The target is a DUF934 domain-containing protein from Pseudomonadota.

Target sequence: MSVLIRDGRVVDNLWPLLPEEEGAAAPLPAAGRILLHLPRWLEESRNPQRAACGVWLQPHEDPELLVPDLPTLPVIALSFPVFTDGRAYSQARLLRQRHGFQGELRAVGDVLRDQLSAMARCGFDAFLLRADQSPEAALAALGGGPRPPWPRWP

Starting minibinder: MDEVEKNFYNFLLHFLLSNGFPLEEIPLDPPDEEELKKIKEKVKEFDIKKMYESLDEESLKSIFKGEEDKSLEELKKELEKKVEKFLQ

Predicted complex (target, then binder):
Amino acid sequence: MSVLIRDGRVVDNLWPLLPEEEGAAAPLPAAGRILLHLPRWLEESRNPQRAACGVWLQPHEDPELLVPDLPTLPVIALSFPVFTDGRAYSQARLLRQRHGFQGELRAVGDVLRDQLSAMARCGFDAFLLRADQSPEAALAALGGGPRPPWPRWP
Amino acid sequence: MDEVEKNFYNFLLHFLLSNGFPLEEIPLDPPDEEELKKIKEKVKEFDIKKMYESLDEESLKSIFKGEEDKSLEELKKELEKKVEKFLQ
């Protein structure tokens, strides 16, 4: 079972993804707190219930499409299909450094404890761990040790 | 960059960030030729062999989309060739 880490704690996963195979037919929940894939997000541009939803981006999708909405977006999830795919790091840096996104930036997919510090450096502040990862080891990797184990760049 | 070059750059980005490469020296947009030259010079300072030895099958298959019928050993050897060519 996948575990969500935010602010150095295990927390309830309040923002489930609306599955895309159900996508266009399913109504948005009145209370929101759901993530939409980008195509569904764009389809709902005139639906006032979209304002309470977040967005889930695939790594090939351009975060620039979200720029008009960034001041009010509560959650953006960025996908790692495999842990070695660096595209989501670039998406996160664009959202934080160029566009000043201040909402929750969530890493999803192939999220391993050993990558959490690199993700945090790029602006992620929430981590949906892959189901086989220990939450305790992940918390330790983010802030439990007195020194990072990585070599310093000269 | 073509699709394989993009996939390799994305893998290289993961490797650099996981090993403490300075974030401020990685461009926000795809690098131009001068920026890429700087990255290449810094990558030569790493123990690149450790990068190959830690990869799992899923990661290698993602880098080499369309070449999934090659063995794990063949994919690792192909990656080593790409890194060596990149560093020249």

Every structure and outcome here is a computed prediction, and none comes from an assay.

Q: The first round makes H14R in the binder's first helix, where H14 hydrogen-bonds to the backbone of target F83 and rests against F83 and T84. Is this a downgrade from the starting design?

A: Yes, a predicted downgrade. R14 touches target F83 and Y89 but loses T84 and the hydrogen bond, while binder L17 slips off target C122. A long, charged chain probably fits here less well than a compact ring.

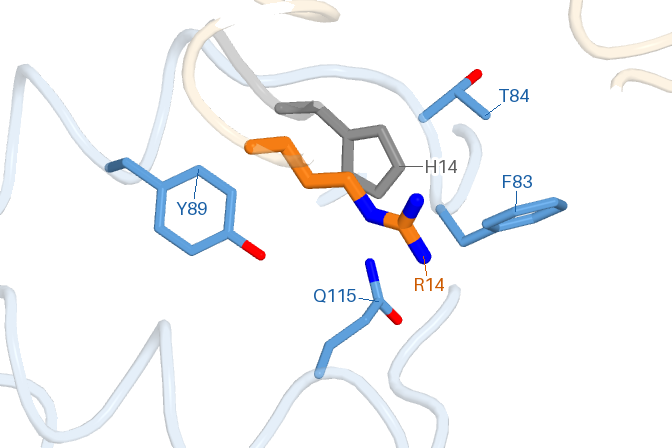
H14R beside target F83, T84, Y89 and Q115, with the old side chain gray, the new one orange and the target's residues blue. The close-ups each come from a single predicted structure, whose polar contacts are dashed; the description keeps to bonds found in a majority of the models.

Q: Binder L16 has no lasting contact with the target, and P22 only grazes target R121. Where does L16F+P22I land relative to the best design so far?

A: Far below it in predicted binding. F16 finds no partner, and I22 merely brushes target R93. The binder shifts, breaking the backbone hydrogen bonds from its F21 and L23 to target R121 and R93. Proline's rigidity may help shape this loop, though either replacement could be responsible.

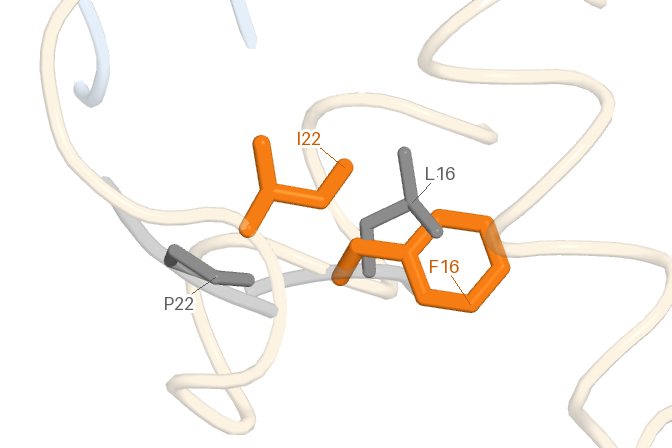
L16F+P22I, with the old binder laid onto the new pose and no target residue close enough to draw.

Q: Binder H14 sits against target F83 and T84, bonding to the F83 backbone. Can I order H14F without worrying about losing binding?

A: Yes, binding is expected to hold steady. F14 gives up the hydrogen bond but keeps both neighbors and reaches target Q115, so nonpolar contact may make up the difference. With no gain, the starting design stays.

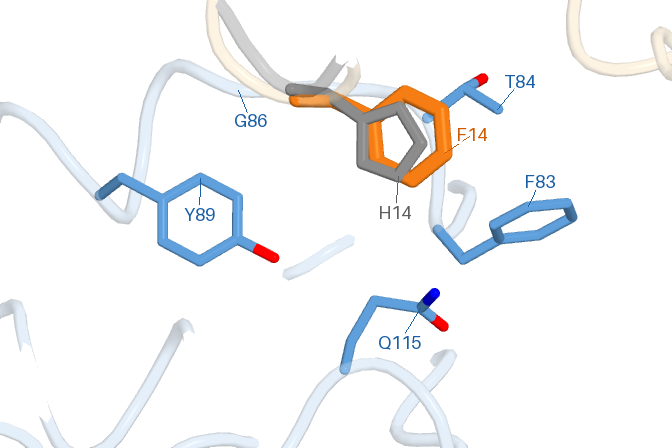
H14F with target F83, T84, G86, Y89 and Q115.

Q: Binder L28 lies against target R93 and Q97, while E58 skims target V82. What is the expected effect of L28M+E58Q?

A: Essentially no predicted effect, and neither replacement is kept. M28 retains both partners, plausibly because methionine is also flexible and hydrophobic. Q58 makes no lasting contact, and binder I26 no longer leans on target R93.

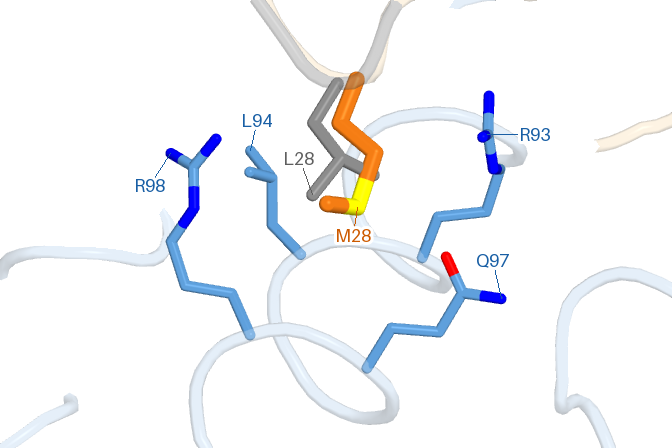
L28M with target R93, L94, Q97 and R98.

Q: In the first helix, binder L13 presses against target G86. Should L13F be considered a downgrade?

A: Yes, a large predicted downgrade, with no reliable binding pose. Glycine has no side chain, so the helix can approach the target's backbone closely, and there may be no room for a rigid ring.

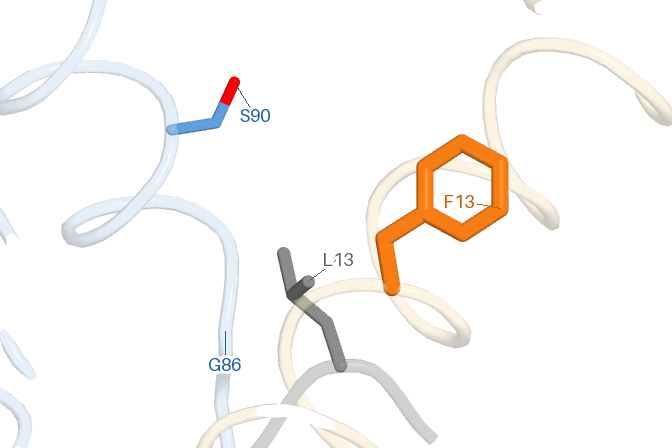
L13F with target G86 and S90.

Q: Binder F21 and L23 hydrogen-bond through their backbones to target R121 and R93, respectively, and L23 also lies along R93. Where does F21V+L23V land?

A: Above the best design so far in predicted binding, so both replacements carry forward. The backbone bonds survive, and V23 touches both target arginines. Binder L28 trades target Q97 for the hydrophobic L94, while binder F11 and I26 stop resting on target T84 and R93, respectively. Smaller side chains may let the loop settle more closely, though neither valine can be credited alone.

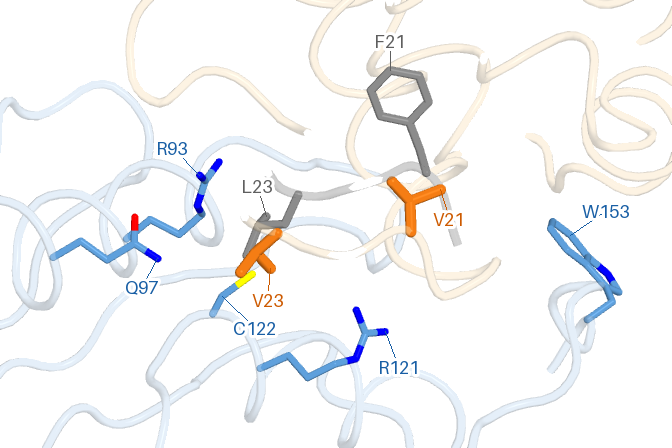
F21V+L23V with target R93, Q97, R121, C122 and W153.

Q: Binder D47 sits in a loop and has no regular partner on the target. Can I order D47W without losing binding?

A: No, predicted binding drops sharply. W47 makes no lasting contact either, yet the binder moves: its L16 and V21 meet target W153, and its N19 meets W150. Binder N10 and S59 ease away from target G86 and T84. Perhaps aspartate supports the binder's own loop, a job tryptophan could not do.

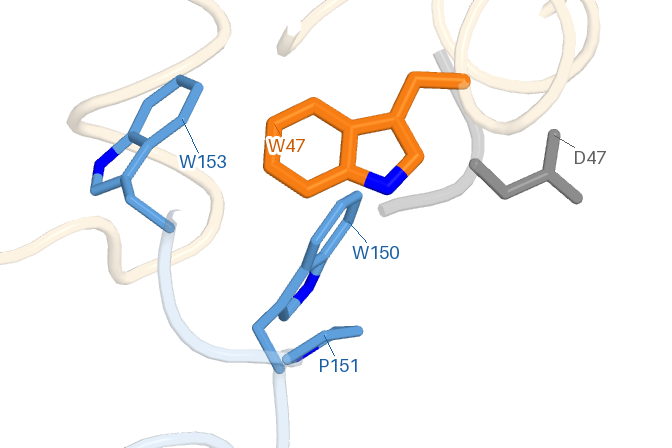
D47W with target W150, P151 and W153.

Q: Binder L28 now rests on target R93 and L94, and D56 has marginal contact with target F83. What should we expect from L28F+D56L?

A: Greatly diminished binding is expected, and no dependable pose emerges. A ring could crowd the site at position 28, or losing aspartate could unsettle the loop at 56. This round cannot separate the two.

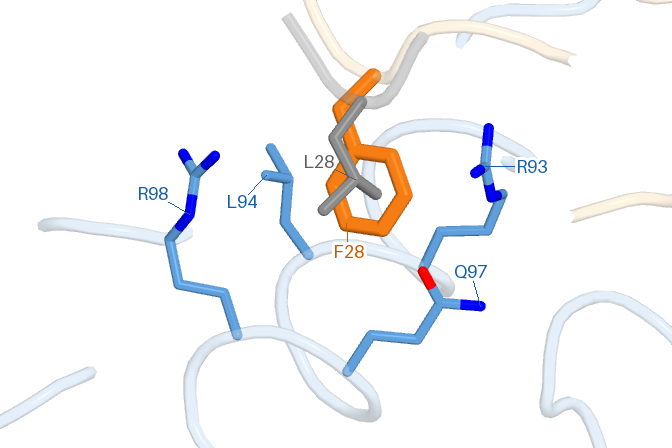
L28F laid onto the earlier design's pose, with target R93, L94, Q97 and R98.

Q: In the binder's fourth helix, S59 sits against target T84 and hydrogen-bonds to it. Is S59I a downgrade?

A: Yes, a large one in the prediction. I59 still touches target T84, and binder F11 regains contact with it, but the hydrogen bond is gone. The threonine seems to favor a small polar partner here.

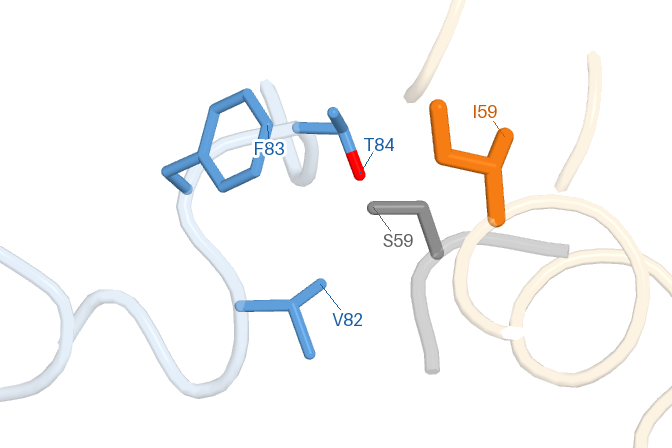
S59I with target V82, F83 and T84.

Q: Next door, binder E58 makes only glancing contact with target V82. Where does E58F land against the best design so far?

A: Far below it, as modelled. F58 gets no better hold on V82. Binder N10 loses its backbone hydrogen bond to target G86, while binder L13 reaches target Y89 and binder S62 bonds to target D85. Since glutamine was tolerated in the earlier pair, this largely exposed position may prefer a polar residue.

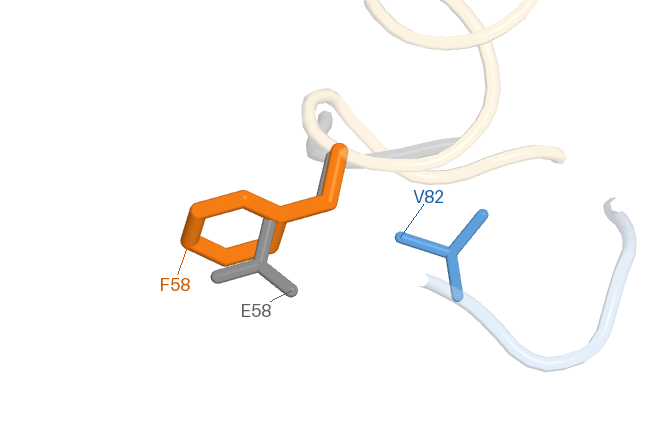
E58F with target V82.

Q: Binder L55, in the loop before that helix, lightly brushes target T84. Can I order L55M without risking binding?

A: No, binding is predicted to fall steeply. M55 also just brushes T84, and binder S59 sits less snugly there. Binder N10 swaps its hydrogen bond from target G86 to S90, and binder L13 gains target Y89 and S90. These changes do not clearly explain so large a loss.

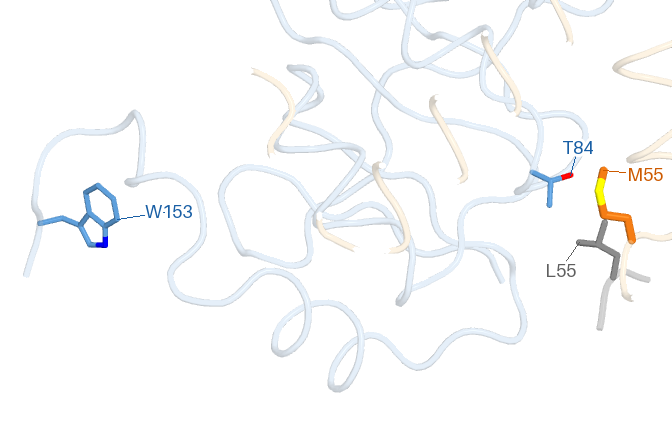
L55M with target T84 and W153.

Q: Binder H14 currently touches target F83, T84 and Q115 and bonds to the F83 backbone. Binder L17 rests on target Y89 and C122, with a backbone hydrogen bond to R121. What is the expected effect of H14Q+L17V?

A: Much weaker predicted binding. Q14 leaves target F83 and lies against T84, G86 and Y89. V17 keeps target C122 and the R121 bond but exchanges Y89 for A118, and binder V21 loses its own bond to R121. Giving up the ring at 14 and shortening 17 may both leave this hydrophobic patch poorly filled, though their shares are unknown.

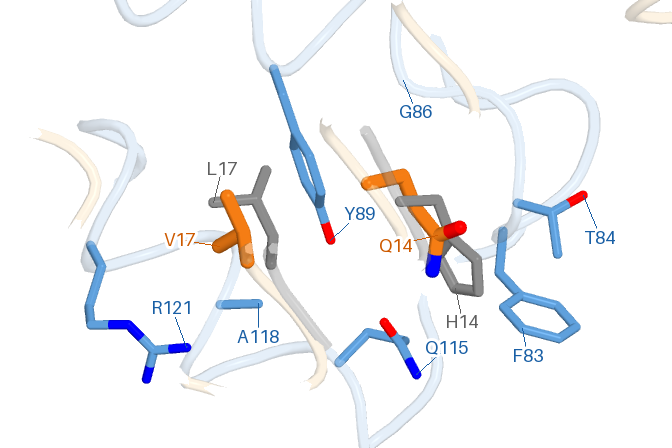
H14Q+L17V with target F83, T84, G86, Y89, Q115, A118 and R121.

Q: Binder S54, in the third helix, does not consistently touch the target. Would S54F count as a downgrade?

A: Yes, a large predicted downgrade, even though F54 reaches the aromatic target residues F83 and W153. Binder V23 leaves target R121, S59 loosens against target T84, and N10 shifts its hydrogen bond to target S90. The added bulk may disturb the fit, but the contacts leave the cause uncertain.

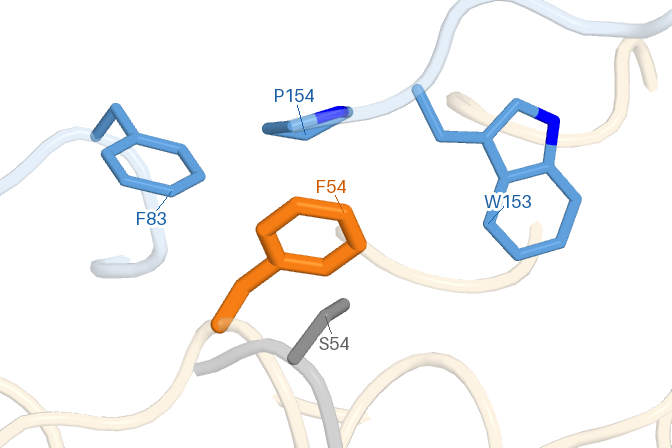
S54F with target F83, W153 and P154.

Q: Binder L28 nestles against target R93 and L94. Where does L28Q land on its own?

A: Far below the best design so far in predicted binding. Q28 only skims target R93, Q97 and R98 and loses L94. Leucine and the carbon stem of arginine offer a greasy surface, which a polar amide probably covers poorly.

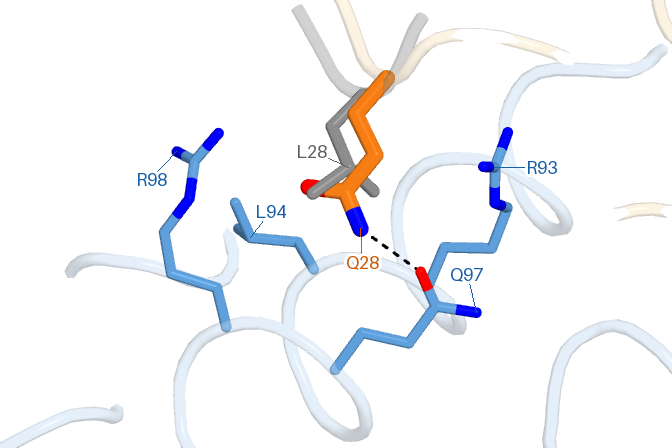
L28Q with target R93, L94, Q97 and R98.

Q: Binder L17 covers target Y89 and C122 and bonds through its backbone to R121, while binder L28 covers target R93 and L94. Can I order L17Q+L28Y without losing binding?

A: No, a severe loss is predicted, and the binder has no convincing pose. Glutamine brings polarity to one hydrophobic site and tyrosine brings bulk to another. Either could be enough to spoil the fit.

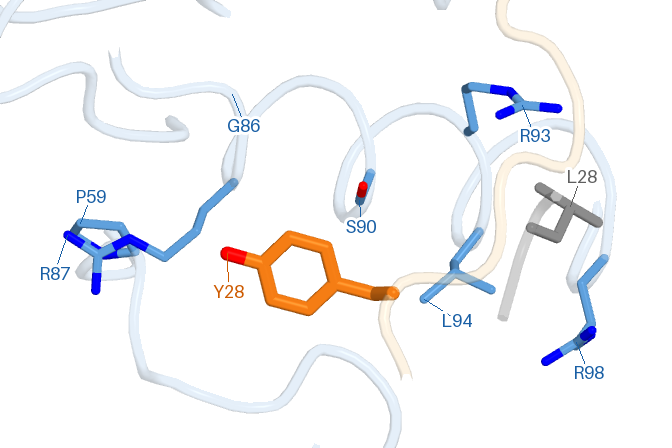
L28Y laid onto the earlier design's pose, with target G86, R87, S90, R93, L94 and R98 among its neighbors.

Q: This round applies H14F to the design carrying F21V+L23V, where binder H14 touches target F83, T84 and Q115 and bonds to the F83 backbone. What is the expected effect?

A: It is expected to enhance binding, and H14F carries forward. F14 lies against target F83, T84 and Y89, plausibly filling the space between the two aromatic rings. Binder L13 gains target Y89 and S90, and binder N10 moves its hydrogen bond from target G86 to S90. Those shifts also occur in weaker variants, so the ring is the likelier cause. H14F was neutral in the starting design, which suggests that its benefit depends on the valine-bearing loop.

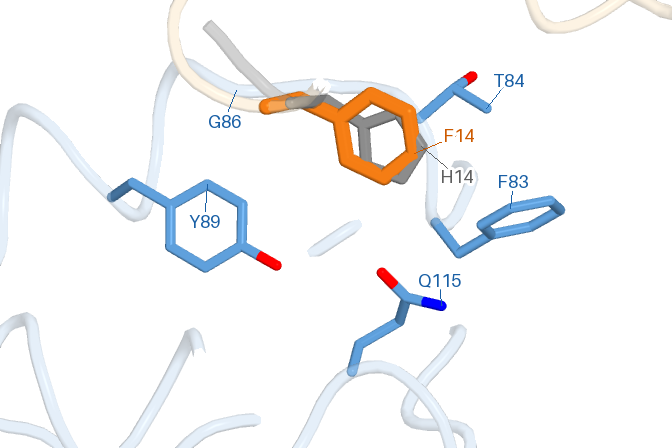
H14F in the F21V+L23V design, with target F83, T84, G86, Y89 and Q115.

Q: Binder G20, just past the first helix, barely reaches target R121. Is G20Y a downgrade from the best design so far?

A: Yes, a predicted downgrade. Y20 gains contact with target R121 and P146, but binder V23 shifts its side chain from target R93 to R121, and binder L55 loses target T84. Glycine may allow a turn that tyrosine strains.

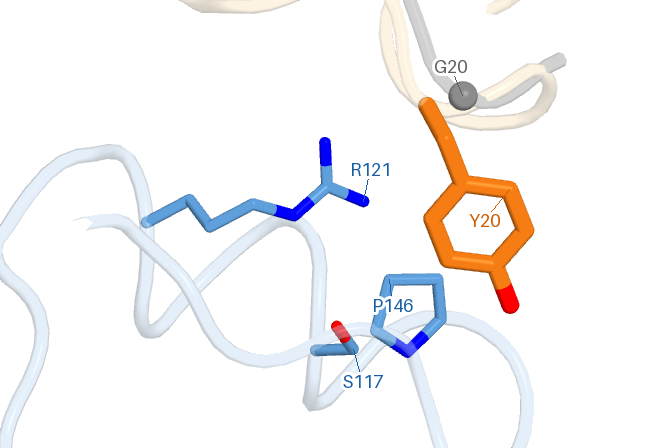
G20Y with target S117, R121 and P146.

The best design overall carries H14F+F21V+L23V. It has a confidently modelled interface and is predicted to bind far better than the starting design.

Final sequence: MDEVEKNFYNFLLFFLLSNGVPVEEIPLDPPDEEELKKIKEKVKEFDIKKMYESLDEESLKSIFKGEEDKSLEELKKELEKKVEKFLQ

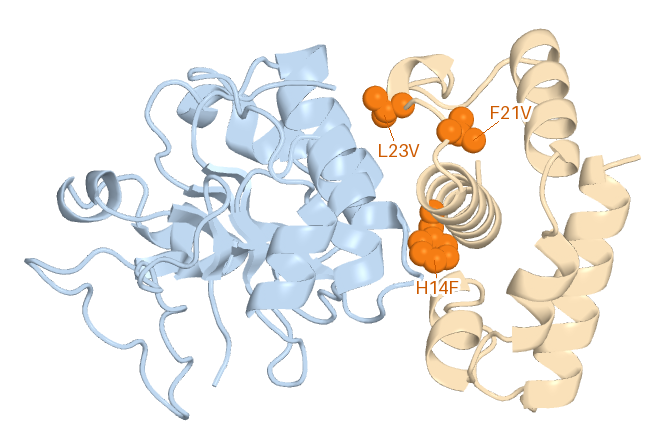
The whole final complex, with the target pale blue, the binder pale orange and the side chains that differ from the start as orange spheres.

The predictions favor a binder whose first helix covers target F83, T84, Y89, S90 and C122 with well-sized hydrophobic side chains: leucine at binder positions 13 and 17, and phenylalanine at 14 once the valines are present. Binder N10 adds a hydrogen bond to target S90.

In the following loop, they favor glycine at 20 and the valine pair at 21 and 23, with backbone hydrogen bonds to target R121 and R93. Position 28 suits a nonaromatic hydrophobic residue against target R93 and L94, beside binder D29, which forms a salt bridge with target R98. On the other side, target T84 suits binder L55 and the small, hydrogen-bonding S59, while binder E58 rests on target V82 and binder S62 bonds to target D85.

The predictions argue against a ring at binder position 13, arginine at 14, a polar side chain at 28 and a bulky hydrophobe at 59. They also discourage large aromatics at peripheral positions 20, 47, 54 and 58, even where these make new contacts with the target.